A helical tyrosine on the target, an ArsR family transcriptional regulator from Maridesulfovibrio sp., lies against a cluster of leucines in the starting nanobody. The surrounding site mixes hydrophobic side chains with charged ones. None of the binders here has been made or assayed, so all structures and binding effects are predictions.

Target sequence: MDYPERVAQHLRITILRFLQEEANYALNEDILLDLTVEYAFDRDSSRLRKELRWLEDQGLVELKDVNGLYIATLTKRGSDVANGKKHDGVKKPEPRL

Starting nanobody: EVQLVESGGGLVQPGGSLRLSCAASGSTSGLMLMAWYRQAPGKGRELVAGIQRSGYTLYADSVKGRFTISRDNAKNTLYLQMNSLRPEDTAVYYCAFLIRTRDGNTVDKYWGQGTLVTVSS

Co-folded model of the target and the binder:
Amino acid sequence: MDYPERVAQHLRITILRFLQEEANYALNEDILLDLTVEYAFDRDSSRLRKELRWLEDQGLVELKDVNGLYIATLTKRGSDVANGKKHDGVKKPEPRL
Amino acid sequence: EVQLVESGGGLVQPGGSLRLSCAASGSTSGLMLMAWYRQAPGKGRELVAGIQRSGYTLYADSVKGRFTISRDNAKNTLYLQMNSLRPEDTAVYYCAFLIRTRDGNTVDKYWGQGTLVTVSS
């Protein structure tokens, strides 16, 4: 257990929310790292990659390895979760204003 | 290039309220996140609240329920309504815009100059 499950679940919803905001629902992992650091997560690329793989295993994102860099694309199920559908292991998103 | 100017800070008693504003000028093409940060004396800068283009918001646990982030797209202005202020909210408050670079591969962060909030009896 490298860090609390609470932190992992918060990181997961944060990733899904940033992907949801993009017109093509995709971001590379370098951008995701920059964005998640602003939400007070440590700059830890291996942790981010671990959570991206977890999200792919759950069917919430698809990952493509382009020259050693993941591009994450949100799936339909991932978009549902980003918008509030319950998923074990992912923190429920804050209500929209 | 984006320029951000904060306003609305000041001296207020515990339990009081303040509303901070952040006026943005310049191009915001590629904007990903608008946020308020704060830095208390002797401490690091910490996220207070963020809002995405769609209006989705995030708050630090310490301010949840007391602070509200919002924006006015017509005026290109970001707001932070701070209610039930406590002495520990004393800090310089900064707005920041995170904007995807033209090549799309990275994110640039733009800061305002900061506005001081002092909560003291």
């Amino acid at each position: 257990m490298d860090y609390p499950e609470r932190v992992a679940q918060h990181l997961r919803i944060t990733i899904l929310r940033f992907l949801q905001e993009e017109a093509n629902y995709a971001l590379n992992e370098d951008i995701l790292l920059d964005l998640t650091v602003e939400y007070a997560f440590d700059r830890d690329s291996s942790r981010l990659r671990k959570e991206l793989r977890w999200l792919e295993d759950q069917g919430l994102v698809e990952l493509k390895d382009v020259n050693g860099l993941y591009i994450a694309t949100l799936t339909k199920r991932g978009s549902d979760v980003a918008n509030g559908k319950k998923h074990d292991g992912v923190k429920k998103p804050e209500p929209r204003l | 290039e984006v320029q951000l100017v904060e306003s609305g800070g000041g001296l207020v008693q515990p339990g009081g309220s303040l509303r901070l504003s952040c006026a943005a000028s310049g191009s915001t093409s590629g904007l990903m996140l608008m946020a308020w940060y704060r830095q208390a004396p002797g401490k690091g800068r910490e996220l207070v609240a963020g809002i995405q283009r769609s209006g989705y918001t995030l708050y630090a646990d310490s301010v949840k329920g007391r602070f509200t982030i919002s924006r006015d797209n017509a005026k290109n202005t970001l707001y932070l309504q701070m209610n039930s202020l406590r002495p520990e909210d004393t800090a310089v408050y900064y707005c920041a815009f995170l904007i995807r670079t033209r090549d799309g591969n990275t994110v640039d962060k733009y800061w305002g100059q900061g506005t001081l909030v002092t909560v003291s009896s």

Numbering is sequential along each chain, with no antibody scheme applied. Every mutation is in the binder, and each trial is compared with the baseline, the best design so far.

Trial 1 combines M to R at position 32 in CDR1 with L to F at 98 and R to K at 100 in CDR3, and ranks lower. Binder M32 lies against the target's hydrophobic L27, I31 and L35. Arginine keeps only L35 of these and forms a salt bridge with target E22, while binder R53 loses its own bridge to E22. Binder K100 also gives up target I31, whereas F98 stays on target E38. Lost hydrophobic contact may be the cost.

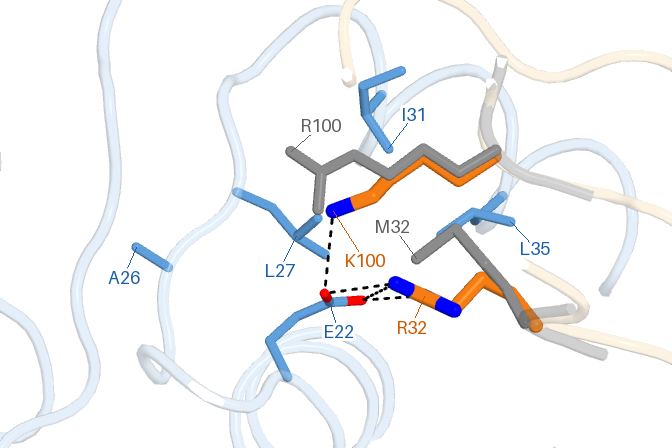
M to R at 32 and R to K at 100, with old side chains gray, new ones orange, and target E22, L27, I31 and L35 blue. Each close-up shows one of several predicted models, with close polar atoms joined by dashes; the text counts only contacts that most of the models share.

Trial 2, M to L at position 32 with Y to F at 56 in CDR2, underperforms in silico. The shorter leucine reaches target L35 but not L27 or I31. Phenylalanine stays against target R17 and P93 but leaves E94. Either loss could be responsible.

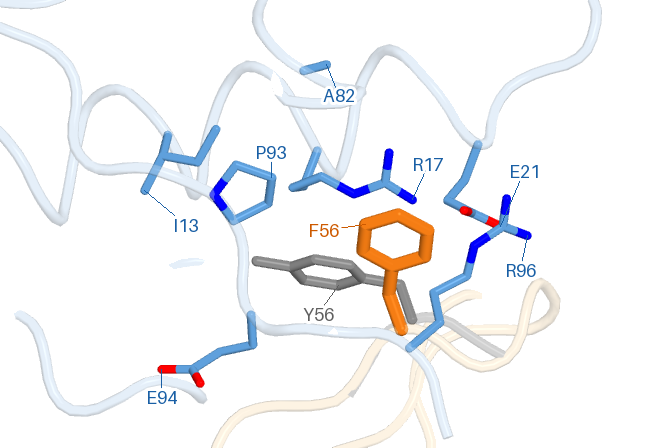
Y to F at 56 near target R17, P93 and E94.

Trial 3 makes a single CDR2 mutation, T to L at position 57, which is expected to hurt. Threonine rests on target L97, while leucine only grazes R96, suggesting that the larger side chain fits poorly in this pose.

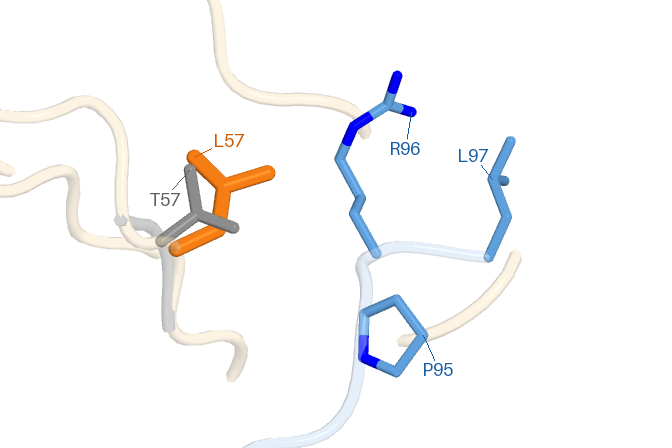
T to L at 57 beside target P95, R96 and L97.

Trial 4 pairs M to L at position 32 with T to L at 57 and ranks far lower. The binder cannot be placed reliably, so there are no new contacts to read. The original residues touch target L27, I31, L35 and L97, and loosening both patches at once may be too much.

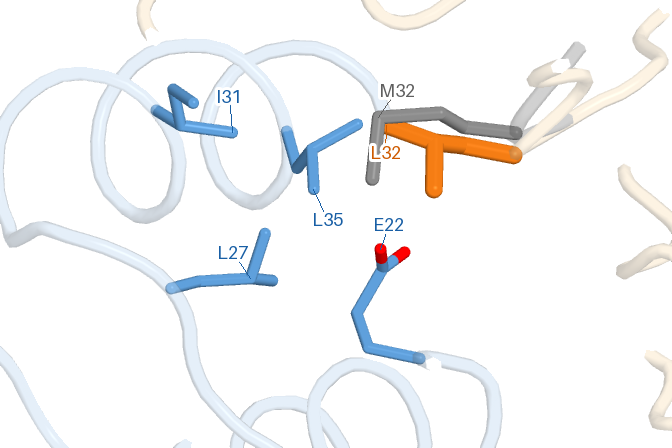
M to L at 32 with target E22, L27, I31 and L35.

In trial 5, M to L at position 32 and Q to M at 52 in CDR2 leave the ranking essentially level. Leucine again keeps only target L35. Methionine loses glutamine's hydrogen bond to target R17, but still lies against R17, F18 and E21 and adds Y39. Gains and losses may cancel, and the starting design remains the baseline.

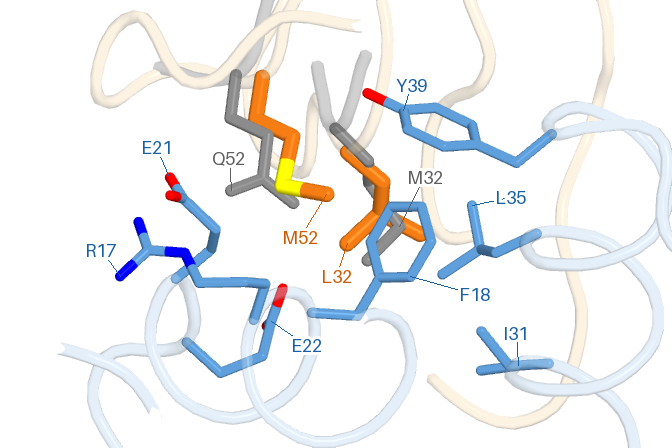
Q to M at 52 and M to L at 32, with target R17, F18, E21, L35 and Y39.

Trial 6 brings Q to F at position 52, Y to F at 56 and L to D at 58, all in CDR2, and outperforms the baseline in silico by a wide margin. Where binder L58 simply touches target Y39, aspartate hydrogen-bonds to Y39 and H10 and forms a salt bridge with K91. Binder F52 covers target R17, F18 and E21, while F56 keeps target R17 and trades P93 and E94 for N83.

The pose also moves, drawing binder M32 away from target L27 and onto F18 and E21. A carboxylate among polar partners and rings along the arginine side chain both plausibly help, but their shares cannot be separated. All three mutations enter the baseline.

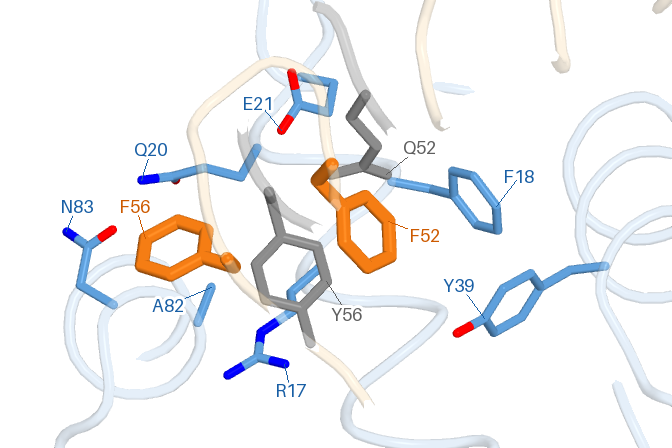
Y to F at 56 and Q to F at 52, with target R17, F18, E21 and N83.

Trial 7, S to L at position 54 in CDR2 with T to L at 57, ranks higher. Binder L54 gives up serine's side-chain hydrogen bond to target E21, keeps the backbone one, and settles against Q20 and E21. Binder L57 retains a backbone hydrogen bond to target R17 and adds packing against R96 and L97. The same mutation at 57 ranks lower in trial 3, so either the altered interface now accommodates it or L54 outweighs its cost. Both are carried forward.

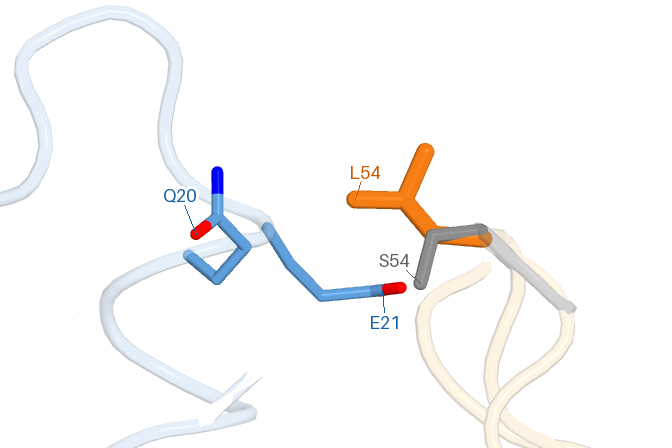
S to L at 54 beside target Q20 and E21.

Trial 8 changes L to Y at position 54 and is expected to hurt. Tyrosine still touches target E21, but the Q20 contact and the backbone hydrogen bonds to E21 and R96 disappear, as does the salt bridge from binder R53 to target E21. The bulky ring probably unseats this stretch of loop.

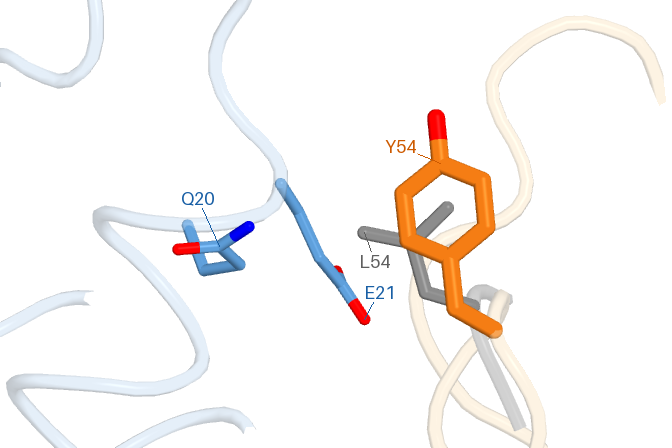
L to Y at 54 beside target Q20 and E21.

With G to F at position 55 in CDR2, trial 9 ranks far lower. Glycine only brushes target R96 and L97, and phenylalanine makes fuller contact with them. However, the binder shifts, and its M32 loses target F18 and L35 while picking up I31. Glycine's small size or backbone freedom may be what permits the baseline pose.

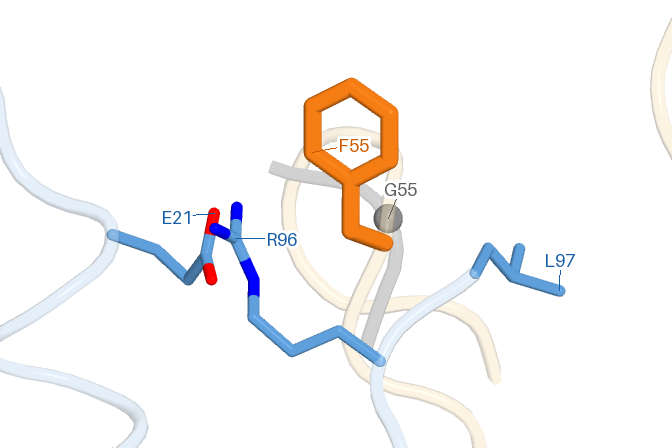
G to F at 55 near target E21, R96 and L97, with the old binder laid onto the new pose.

Trial 10 makes M to L at position 32 on its own, and the mutation is expected to help. Leucine keeps methionine's contacts with target F18 and L35 and adds E21, while neighbouring binder L33 gains target F18. In the starting pose, leucine costs contacts with target L27 and I31. Here methionine no longer makes them, which may be why a shorter, branched side chain now fits. L32 joins the baseline.

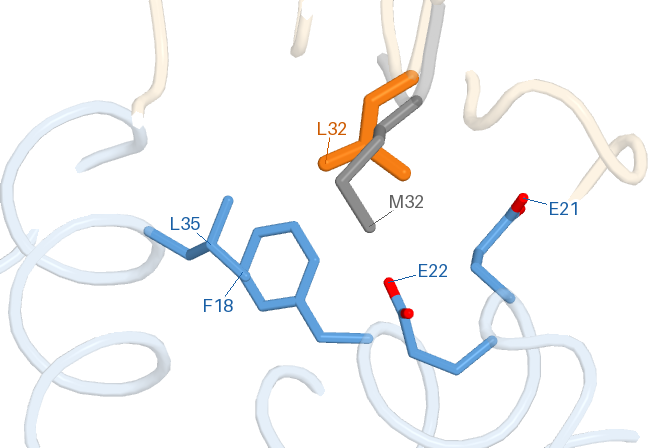
M to L at 32 with target F18, E21, E22 and L35.

Trial 11 combines L to F at position 33, R to H at 53 and L to H at 54, and underperforms heavily in silico. No dependable pose emerges. In the baseline, binder L33 in CDR1 sits against target F18 and Y39, while binder R53 and L54 grip target E21. Rings may crowd these places, and histidine is a poor substitute for arginine's charge.

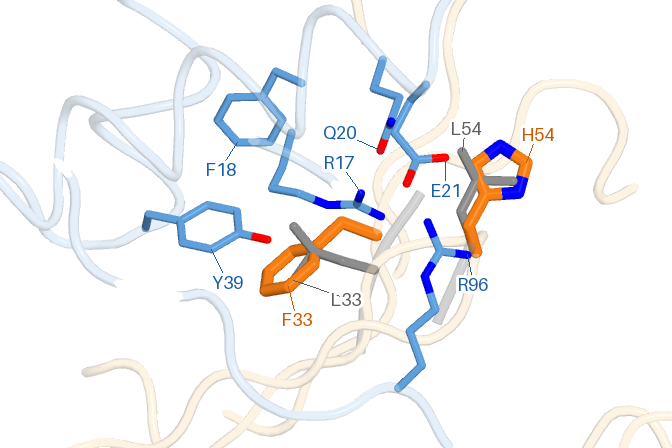
L to H at 54 and L to F at 33, with target F18, Q20, E21 and Y39.

Trial 12, L to N at position 32 with Y to K at 59 in CDR2, ranks much lower. Lysine preserves tyrosine's backbone hydrogen bond to target K91 and its contact with E94. Asparagine, close to leucine in size but polar, only skims target F18, E21, E22 and L35. The contacts point to position 32, though the trial does not isolate it.

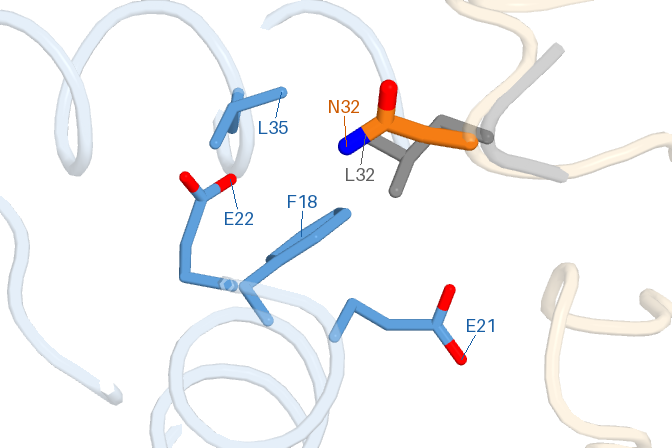
L to N at 32 with target F18, E21, E22 and L35.

In trial 13, R to Y at position 53, L to V at 57 and Y to T at 59 are together expected to hurt badly. The modelled complex is too uncertain to interpret. Tyrosine cannot reproduce arginine's salt bridge with target E21, and the smaller residues at 57 and 59 may fall short of target E94 and L97.

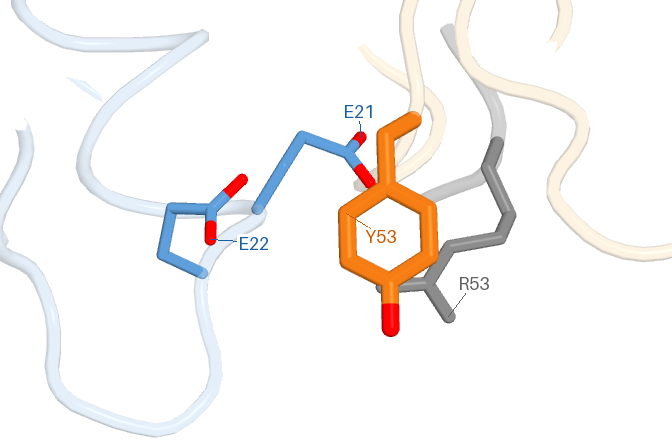
R to Y at 53 near target E21 and E22, with the variant laid onto the earlier design's pose.

Trial 14 pairs L to I at position 32 with F to H at 52 and ranks far below the baseline, again without a trustworthy pose. Both replaced residues lie against target F18 and E21. Altered branching at one position or a more polar ring at the other could spoil that shared packing.

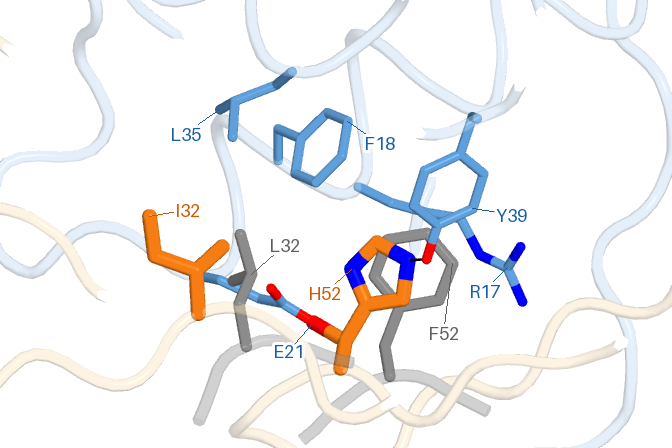
F to H at 52 and L to I at 32, with target R17, F18, E21 and L35.

Trial 15, D to E at position 58 with D to S at 103 in CDR3, strongly underperforms in silico. Position 103 makes no lasting target contact in either form. Glutamate keeps the links to target H10 and K91 and adds a salt bridge with R17, but loses the Y39 hydrogen bond and approaches the like charge of E94. Binder Y59 also loses its backbone bond to target K91. The longer acid seems to overshoot, although an indirect effect from 103 remains possible.

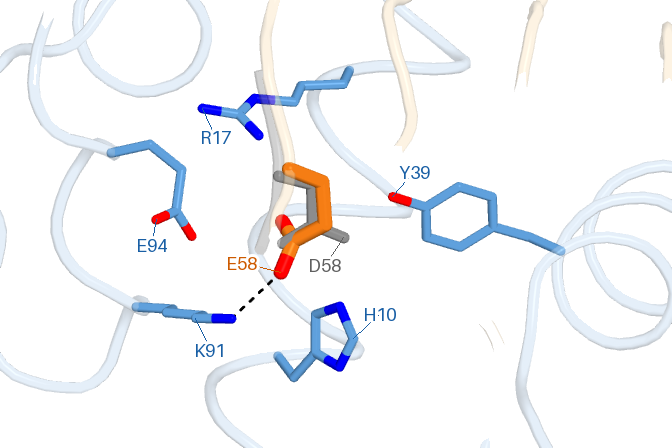
D to E at 58 among target H10, R17, Y39, K91 and E94.

Trial 16 makes L to P at position 33, G to A at 50 in CDR2 and R to K at 100, and ranks far lower. The binder's placement is unresolved, so contacts cannot explain the result. Proline may distort the backbone near target F18 and Y39, and alanine may crowd Y39. Lysine at 100 can still pair with target E22, as in trial 1.

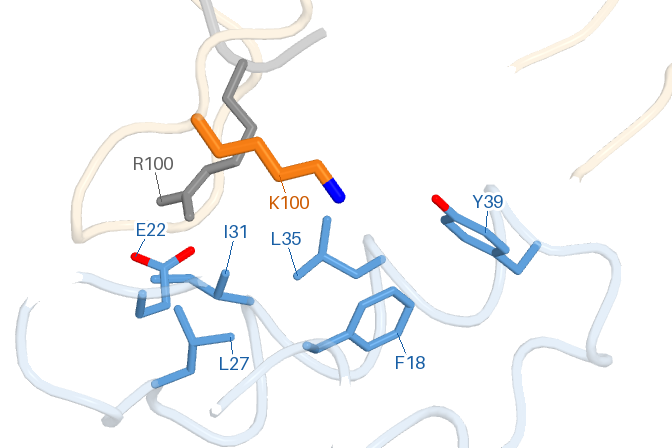
R to K at 100 with target E22, L27, I31 and L35.

The best design is the baseline set in trial 10, which ranks far higher than the start. It carries M to L at 32, Q to F at 52, S to L at 54, Y to F at 56, T to L at 57 and L to D at 58.

Final nanobody: EVQLVESGGGLVQPGGSLRLSCAASGSTSGLLLMAWYRQAPGKGRELVAGIFRLGFLDYADSVKGRFTISRDNAKNTLYLQMNSLRPEDTAVYYCAFLIRTRDGNTVDKYWGQGTLVTVSS

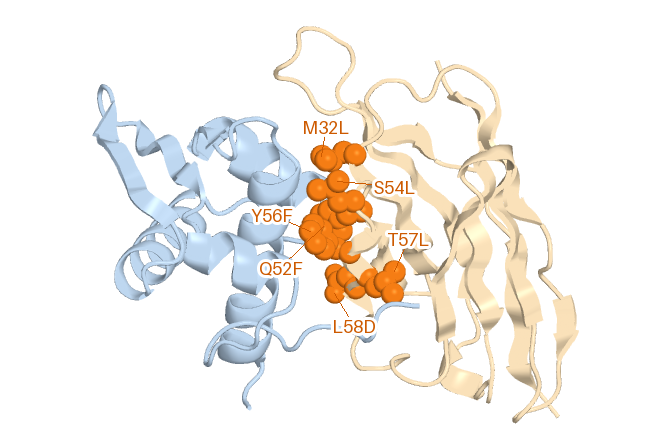
The whole final complex, with the target pale blue, the binder pale orange and side chains that differ from the start as orange spheres.

The predictions favor an interface carried by CDR2, with phenylalanines at 52 and 56 against target R17 and a short acid at 58 among target H10, Y39 and K91. They also favor leucines at 54, on target Q20 and E21, and at 57, on target E94 and L97. Each set is supported as a group. With those in place, CDR1 does best with leucines at 32 and 33 over target F18, L35 and Y39. Binder R53, R100 and framework K64 supply positive partners for target E21, E22 and E94, respectively.

The predictions disfavor a bulky ring at 54 or in place of glycine at 55. On the weaker evidence of combined mutations, they also argue against polar or charged residues at 32, histidine at 52, a longer acid at 58, and replacing binder L33 or R53.